The target is bacterial ATP synthase subunit delta, or a domain of it: MSTVVAKRYAQAFFELTEEAGVSEIVQLYMSALDDLHRSSAEFRRLMTNPVITIAEKQRLLDLTLQAKVHAQTLNFLHFLADKQRLDWLPLITSAYMEMCFDRQGLLPATIESNVTLSKTQVEKISERFQQLTGKKIQPDIQVKAEMLGGFKVKINNMIFDHTVEAKLRKFKHSIIND

The starting design is a 70-residue minibinder: QSEEDLLAAGNLFGAERRFMANEFRREFRGALREYRAEHGLPPDPLDEALDAADEEGDKKDLRIIRRARQ

This is the structural model for those sequences.
Amino acid sequence: MSTVVAKRYAQAFFELTEEAGVSEIVQLYMSALDDLHRSSAEFRRLMTNPVITIAEKQRLLDLTLQAKVHAQTLNFLHFLADKQRLDWLPLITSAYMEMCFDRQGLLPATIESNVTLSKTQVEKISERFQQLTGKKIQPDIQVKAEMLGGFKVKINNMIFDHTVEAKLRKFKHSIIND
Amino acid sequence: QSEEDLLAAGNLFGAERRFMANEFRREFRGALREYRAEHGLPPDPLDEALDAADEEGDKKDLRIIRRARQ
Repeated sequence: MSTVVAKRYAQAFFELTEEAGVSEIVQLYMSALDDLHRSSAEFRRLMTNPVITIAEKQRLLDLTLQAKVHAQTLNFLHFLADKQRLDWLPLITSAYMEMCFDRQGLLPATIESNVTLSKTQVEKISERFQQLTGKKIQPDIQVKAEMLGGFKVKINNMIFDHTVEAKLRKFKHSIIND
Repeated sequence: QSEEDLLAAGNLFGAERRFMANEFRREFRGALREYRAEHGLPPDPLDEALDAADEEGDKKDLRIIRRARQ
């Protein structure tokens, strides 16, 4: 998949939605589409399967989204189907959301834990990453009961999630000093 | 102050994202049912349980959204 071309599609759509004053609500649509793509193997298969016709893909998108999203978003997805670029959807949605957050001066952080996090725990995690990145953090807290404990923080294309788990656990329990 | 505003914004963003994603998933399952019927395929036996699970999650997230906007 081509990240450069995917960013070009996302940039063009972002400029359209900014001019129309709807970029914030479309950010929510892109976030929800990203979630659907990640959570539904059937959605991924149907959108990328070359045996499924362009018209069938557009029909499935219509039935899924026509009552839920702004017409510009549905038209953009139809355009991607016409160009046979729906397999780039995860790159395009990610790039769009990144452009929105960059405009807002925010850095999104998905914080996953096996238990409900306290206000203080979220504050410490957010402050730590604000210090590391220099940007205001927008947390998105997800409780994943299947996790084996600790925290997973997903920031900047997931780079910190796998390498900071021990550091975040240590940071979380800073008052438990020797 | 600003930290409380950040937490409230993070909770609202998460609730809105989950609510919208659940609605997209439910609509997609409906679209799949129609696609399967057109191709002579049986419906997915899990559809009812998945719809119920998404609906329950929607209720929780709607409470968060309503509280944040009041």

The binder's first helix lies across a helical face of the target, where Leu28, Ala32, Phe43 and Leu65 sit among charged residues, and reaches a target strand around Gln138. Every structure and outcome here reflects a computed picture of the interface, and none was measured at the bench. All substitutions are in the binder, and each mutant is compared with the working design, the best so far.

What follows from changing glutamate 16 to leucine, phenylalanine 24 to arginine and glutamate 27 to alanine? Predicted affinity decreases sharply, and no reliable pose emerges. Phe24 had nestled among target Ala32, Leu33, Leu65 and Val69, a nonpolar patch that probably suits a charge poorly, though the other substitutions may contribute.

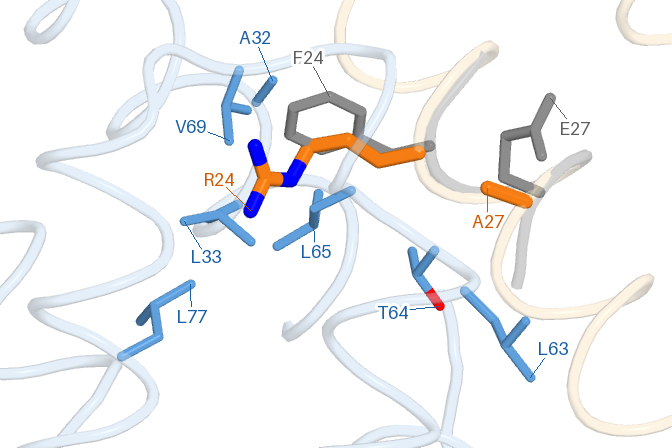
Phenylalanine 24 to arginine and glutamate 27 to alanine are overlaid on the earlier pose near target Leu33 and Leu65, with old side chains gray, new ones orange and target residues blue. These views use one predicted model apiece and draw its polar contacts as dashes; the text counts only contacts that most of the models share.

What about glutamine 1 to proline, asparagine 11 to arginine and glutamate 16 to glutamine? Together they are predicted to stabilize the complex, and this mutant becomes the working design. Pro1 grazes target Lys136, Arg11 grazes target Pro139 and Asp140, and Gln16 stays against target Leu28. The benefit may be indirect, since Leu7 gains packing with target Pro139, and Phe13 with target Gln27 and Leu28.

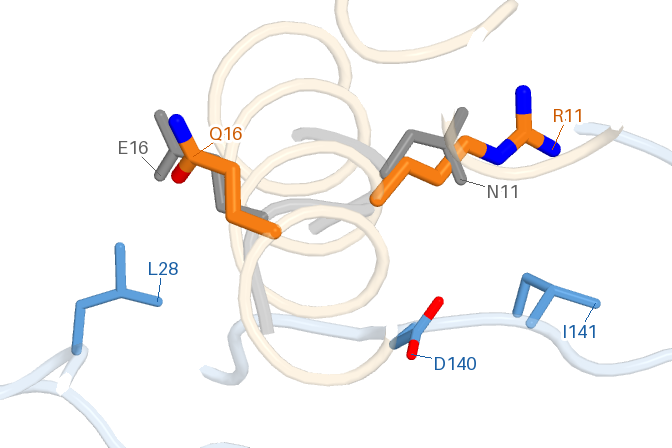
Asparagine 11 to arginine and glutamate 16 to glutamine appear with target Leu28, Asp140 and Ile141.

How does the binder fare with arginine 17 to phenylalanine and glutamate 23 to alanine? The pair is expected to hurt badly. It removes Arg17's salt bridge to target Asp35 and Glu23's to target Lys68. Neither replacement can pair with a charge, which may be why the binder cannot be placed with confidence.

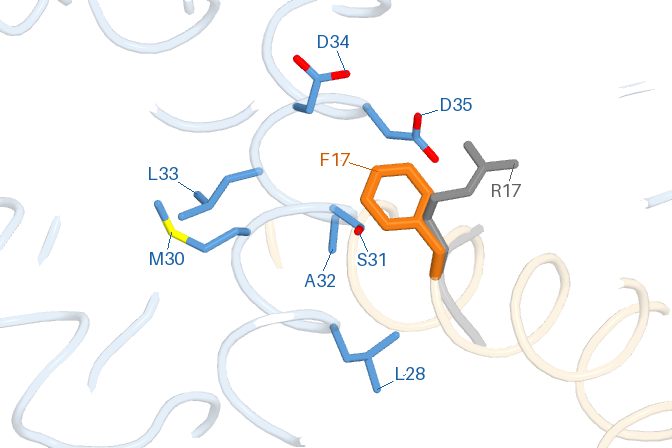
Arginine 17 to phenylalanine is overlaid on the earlier pose beside target Ser31 and Asp35.

What happens with proline 1 to glutamine, glycine 10 to glutamate, phenylalanine 13 to histidine and tyrosine 35 to asparagine? These are predicted to destabilize the complex greatly. Phe13 had rested against target Gln27, Leu28, Ser31 and Phe101, whereas the smaller, more polar histidine only brushes target Gln138. That loss plausibly outweighs Glu10's packing with target Pro139 and Asn35's hydrogen bond to target Arg59.

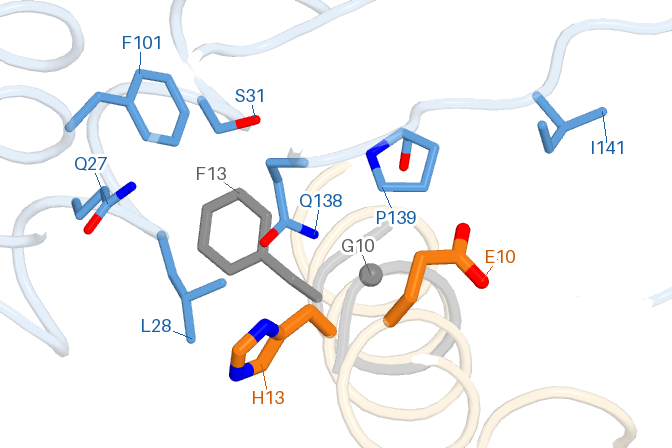
Phenylalanine 13 to histidine and glycine 10 to glutamate are shown with target Leu28, Phe101 and Pro139.

And if leucine 6 goes to isoleucine, arginine 17 to methionine, phenylalanine 24 to leucine and glutamate 38 to lysine? Predicted affinity decreases steeply, leaving the pose uncertain. Arg17 and Glu38 had formed salt bridges with target Asp35 and Arg59, and leucine may underfill the space around Phe24. No single cause can be separated out.

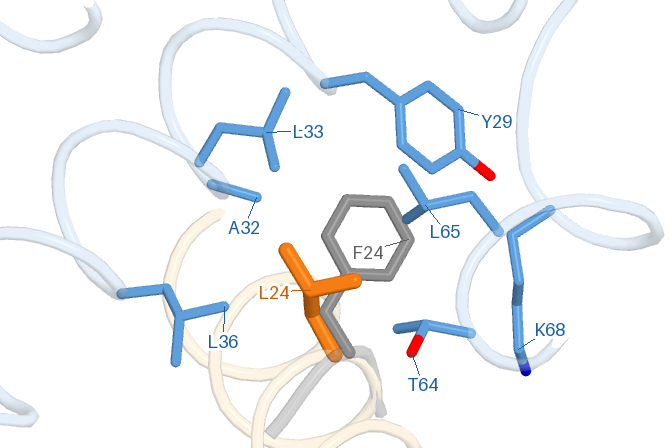
Phenylalanine 24 to leucine is drawn among target Ala32, Leu33 and Leu65.

What do leucine 6 to isoleucine and arginine 18 to lysine do? They are expected to hurt. Ile6 keeps contact with target Lys136 and adds target Gln138, but Lys18 loses arginine's salt bridge to target Asp140. This suggests that arginine's reach and broad charged tip matter, although isoleucine's weaker preference for helices could also count.

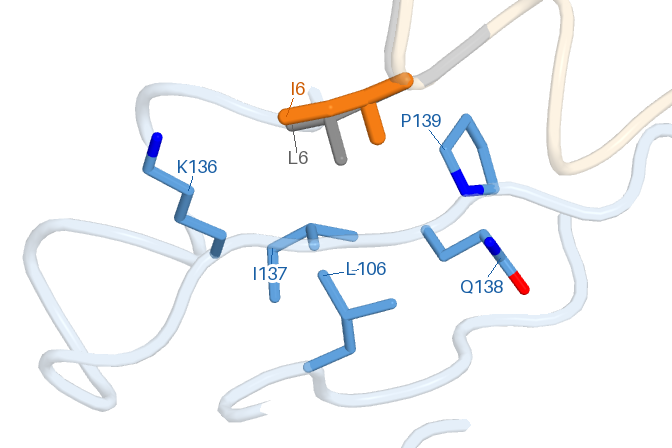
Leucine 6 to isoleucine appears beside target Lys136 and Gln138.

What is the effect of glutamate 3 to threonine with glutamate 38 to lysine? Predicted affinity is essentially unchanged, so the working design stays. Thr3 still lies against target Glu123, while Lys38 gives up the salt bridge to target Arg59. That bridge seems dispensable, unless gains such as Arg18's contact with target Gln142 offset it.

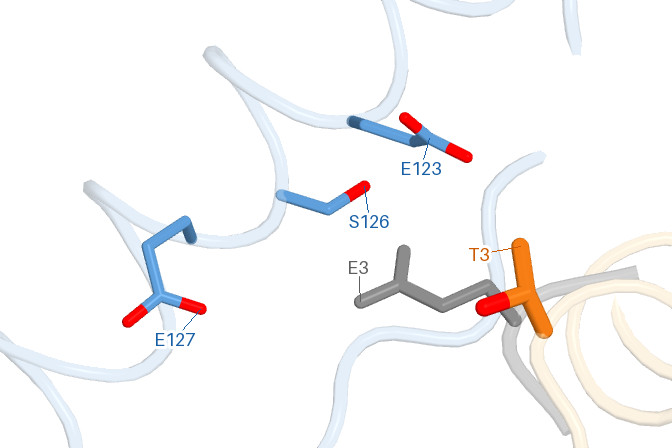
Glutamate 3 to threonine is shown near target Glu123, Ser126 and Glu127.

Where do phenylalanine 13 to leucine, glutamine 16 to leucine and leucine 32 to phenylalanine lead? The set is predicted to destabilize the complex severely. Leu16 still meets target Leu28, and Phe32 trades target Leu46 for Leu60, but Leu13 keeps only a glancing contact with target Leu28. Losing the broad ring at 13 is one likely cost, and Arg18's bridge to target Asp140 also disappears.

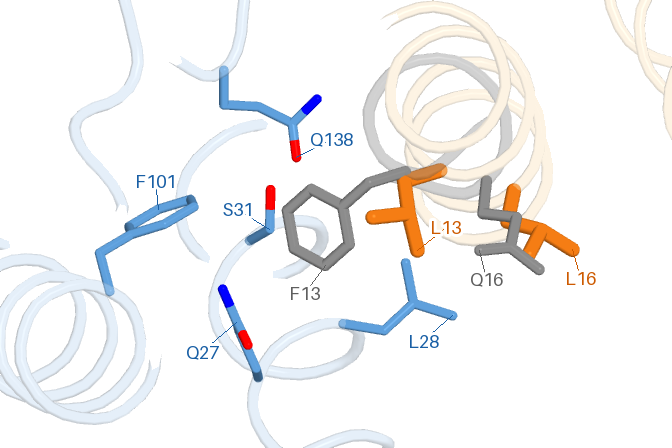
Phenylalanine 13 to leucine and glutamine 16 to leucine appear with target Gln27, Leu28 and Phe101.

How about glycine 14 to tyrosine, arginine 18 to tyrosine and methionine 20 to isoleucine? There is a large decrease in predicted affinity. Ile20 retains methionine's partners, target Leu28, Tyr29 and Ala32, but Tyr18 makes no lasting contact. Target Asp140 now has Tyr14 against it and no bridge from Arg18, probably a poor exchange for a carboxylate.

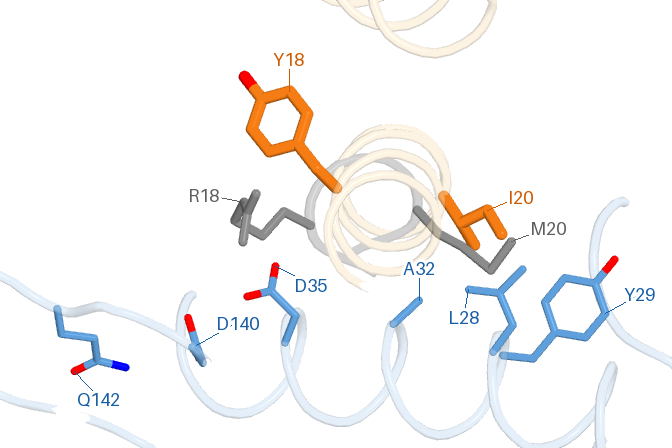
Methionine 20 to isoleucine and arginine 18 to tyrosine are drawn with target Tyr29, Ala32 and Asp140.

What comes of phenylalanine 19 to valine and glutamate 23 to serine? They are expected to help, and both enter the working design. Position 19 has no steady partner before or after, while Ser23 replaces the salt bridge to target Lys68 with a hydrogen bond. These contacts do not explain the gain, but they show that position 23 needs no charge.

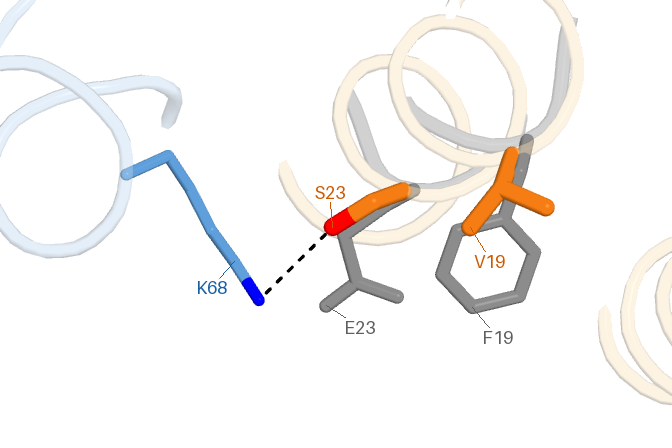
Glutamate 23 to serine and phenylalanine 19 to valine are shown with target Lys68.

What if arginine 18 changes to leucine, phenylalanine 24 to isoleucine and phenylalanine 28 to tyrosine? Strong destabilization is predicted, with no dependable pose. The mutant removes the bridge to target Asp140, takes away the ring at 24 and adds a hydroxyl where Phe28 met target Phe43 and Leu46. Any of these could contribute.

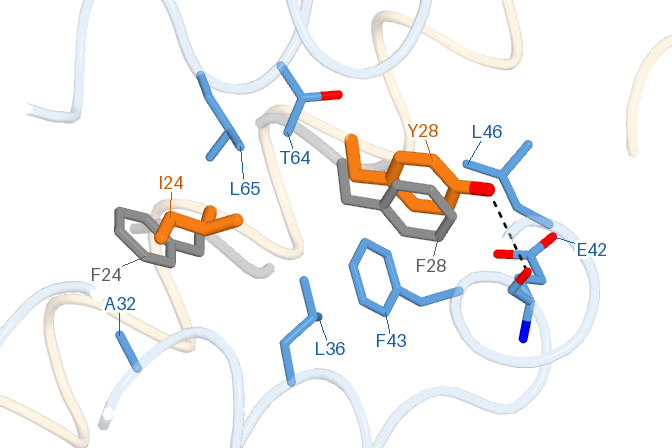
Phenylalanine 24 to isoleucine and phenylalanine 28 to tyrosine appear among target Ala32, Phe43 and Leu46.

How do glutamate 3 to proline, glutamate 27 to glycine, glutamate 34 to arginine and tyrosine 35 to leucine turn out? Predicted affinity increases, and all four are carried forward. Pro3 removes a negative charge beside target Glu123, and Leu35 meets target Leu63 where tyrosine met target Leu60. Phe24 gains target Tyr29 as a partner, and Phe28 gains target Leu60. These changes apparently outweigh the salt bridges lost from position 27 to target Lys68 and from 34 to target Arg59, which now faces a like charge.

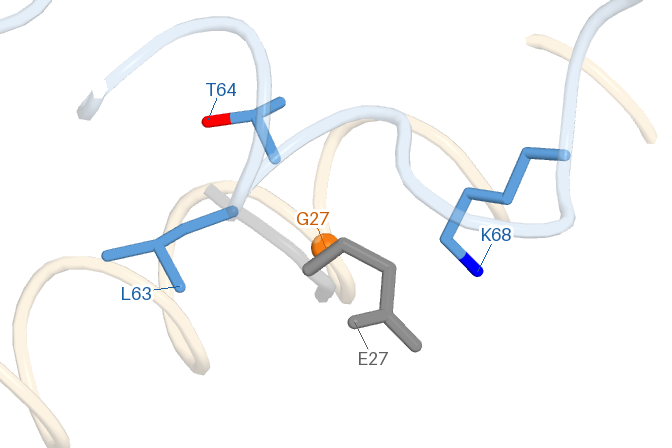
Glutamate 27 to glycine is drawn beside target Leu63, Thr64 and Lys68.

What results from proline 1 to isoleucine, arginine 11 to alanine and phenylalanine 28 to arginine? This combination is expected to hurt greatly. Ile1 and Ala11 lose touch with the target, and the pose shifts. Arg28 leaves the patch around target Phe43 and Leu46 to pair with target Asp34, perhaps because its charge is costly to bury.

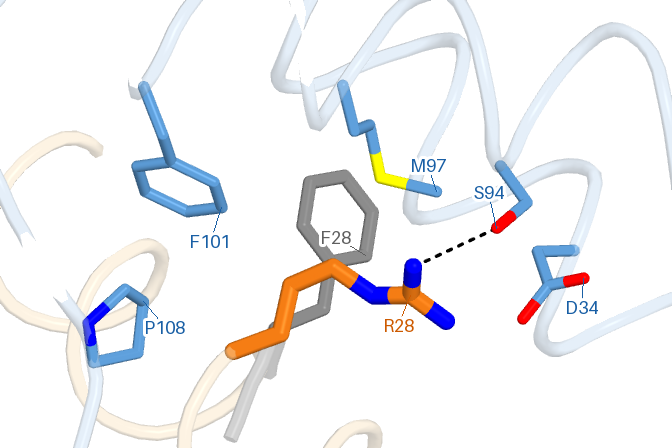
Phenylalanine 28 to arginine is shown with the binders superimposed, near target Asp34, Met97 and Phe101.

What about proline 3 to leucine, phenylalanine 24 to tyrosine, phenylalanine 28 to tyrosine and glutamate 38 to lysine? Predicted affinity decreases. Leu3 adds contact with target Lys119, and Tyr24 hydrogen-bonds to the backbone of target Lys68. However, the two rings lose target Tyr29, Leu36 and Glu42 as partners, and Lys38 puts a like charge near target Arg59. The hydroxyls may fit these largely nonpolar sites imperfectly.

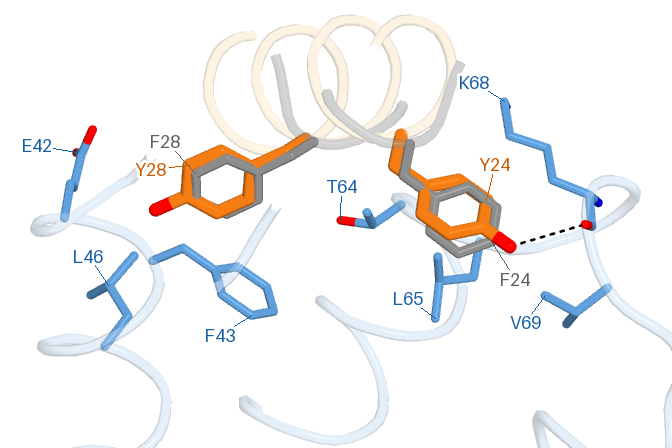
Phenylalanine 24 to tyrosine and phenylalanine 28 to tyrosine appear with target Phe43, Leu65 and Lys68.

How does the complex respond to leucine 6 to isoleucine, phenylalanine 28 to arginine and glutamate 38 to glutamine? It is predicted to be much less stable, and no trustworthy pose is found. A charge in Phe28's hydrophobic site is again a likely cause, though Leu6's packing with target Lys136 and Glu38's bridge to target Arg59 are also at stake.

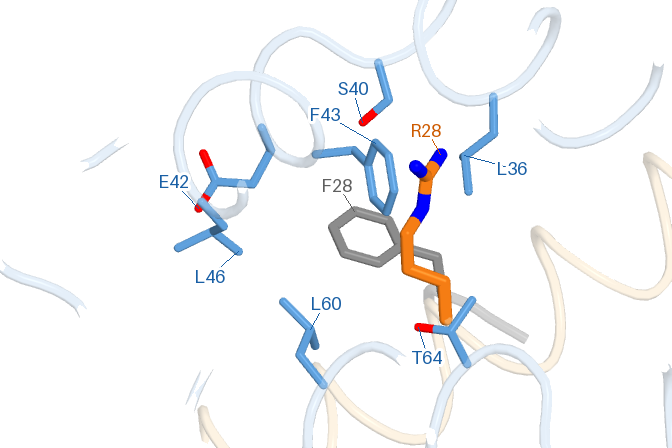
Phenylalanine 28 to arginine is overlaid on the earlier pose among target Leu36, Phe43 and Leu46.

The best design overall carries Pro1, Pro3, Arg11, Gln16, Val19, Ser23, Gly27, Arg34 and Leu35. Its interface is modelled with confidence, and its predicted affinity is far above the starting design's.

Its sequence is: PSPEDLLAAGRLFGAQRRVMANSFRRGFRGALRRLRAEHGLPPDPLDEALDAADEEGDKKDLRIIRRARQ

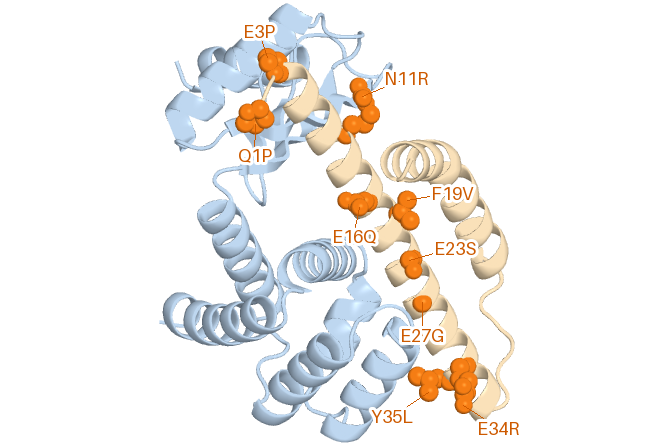
The final complex shows the target in pale blue and the binder in pale orange, with side chains that differ from the start as orange spheres.

For this target, the predictions favor a helix with phenylalanine at three positions: 13 against target Gln27 and Leu28, 24 among target Ala32, Leu33, Leu65 and Val69, and 28 against target Leu36, Phe43, Leu46 and Leu60. They also favor arginine at 17, near target Ser31 and Asp35, and at 18, paired with target Asp140. Small neutral residues are accepted at 23 and 27, leucine suits 35, and the salt bridges to target Lys68 and Arg59 appear optional. Because substitutions always came in groups, each preference is an inference. The changes to avoid, by these predictions, are smaller side chains at 13 or 24, positive charges or added hydroxyls at 24 or 28, and the loss of arginine at 17 or 18.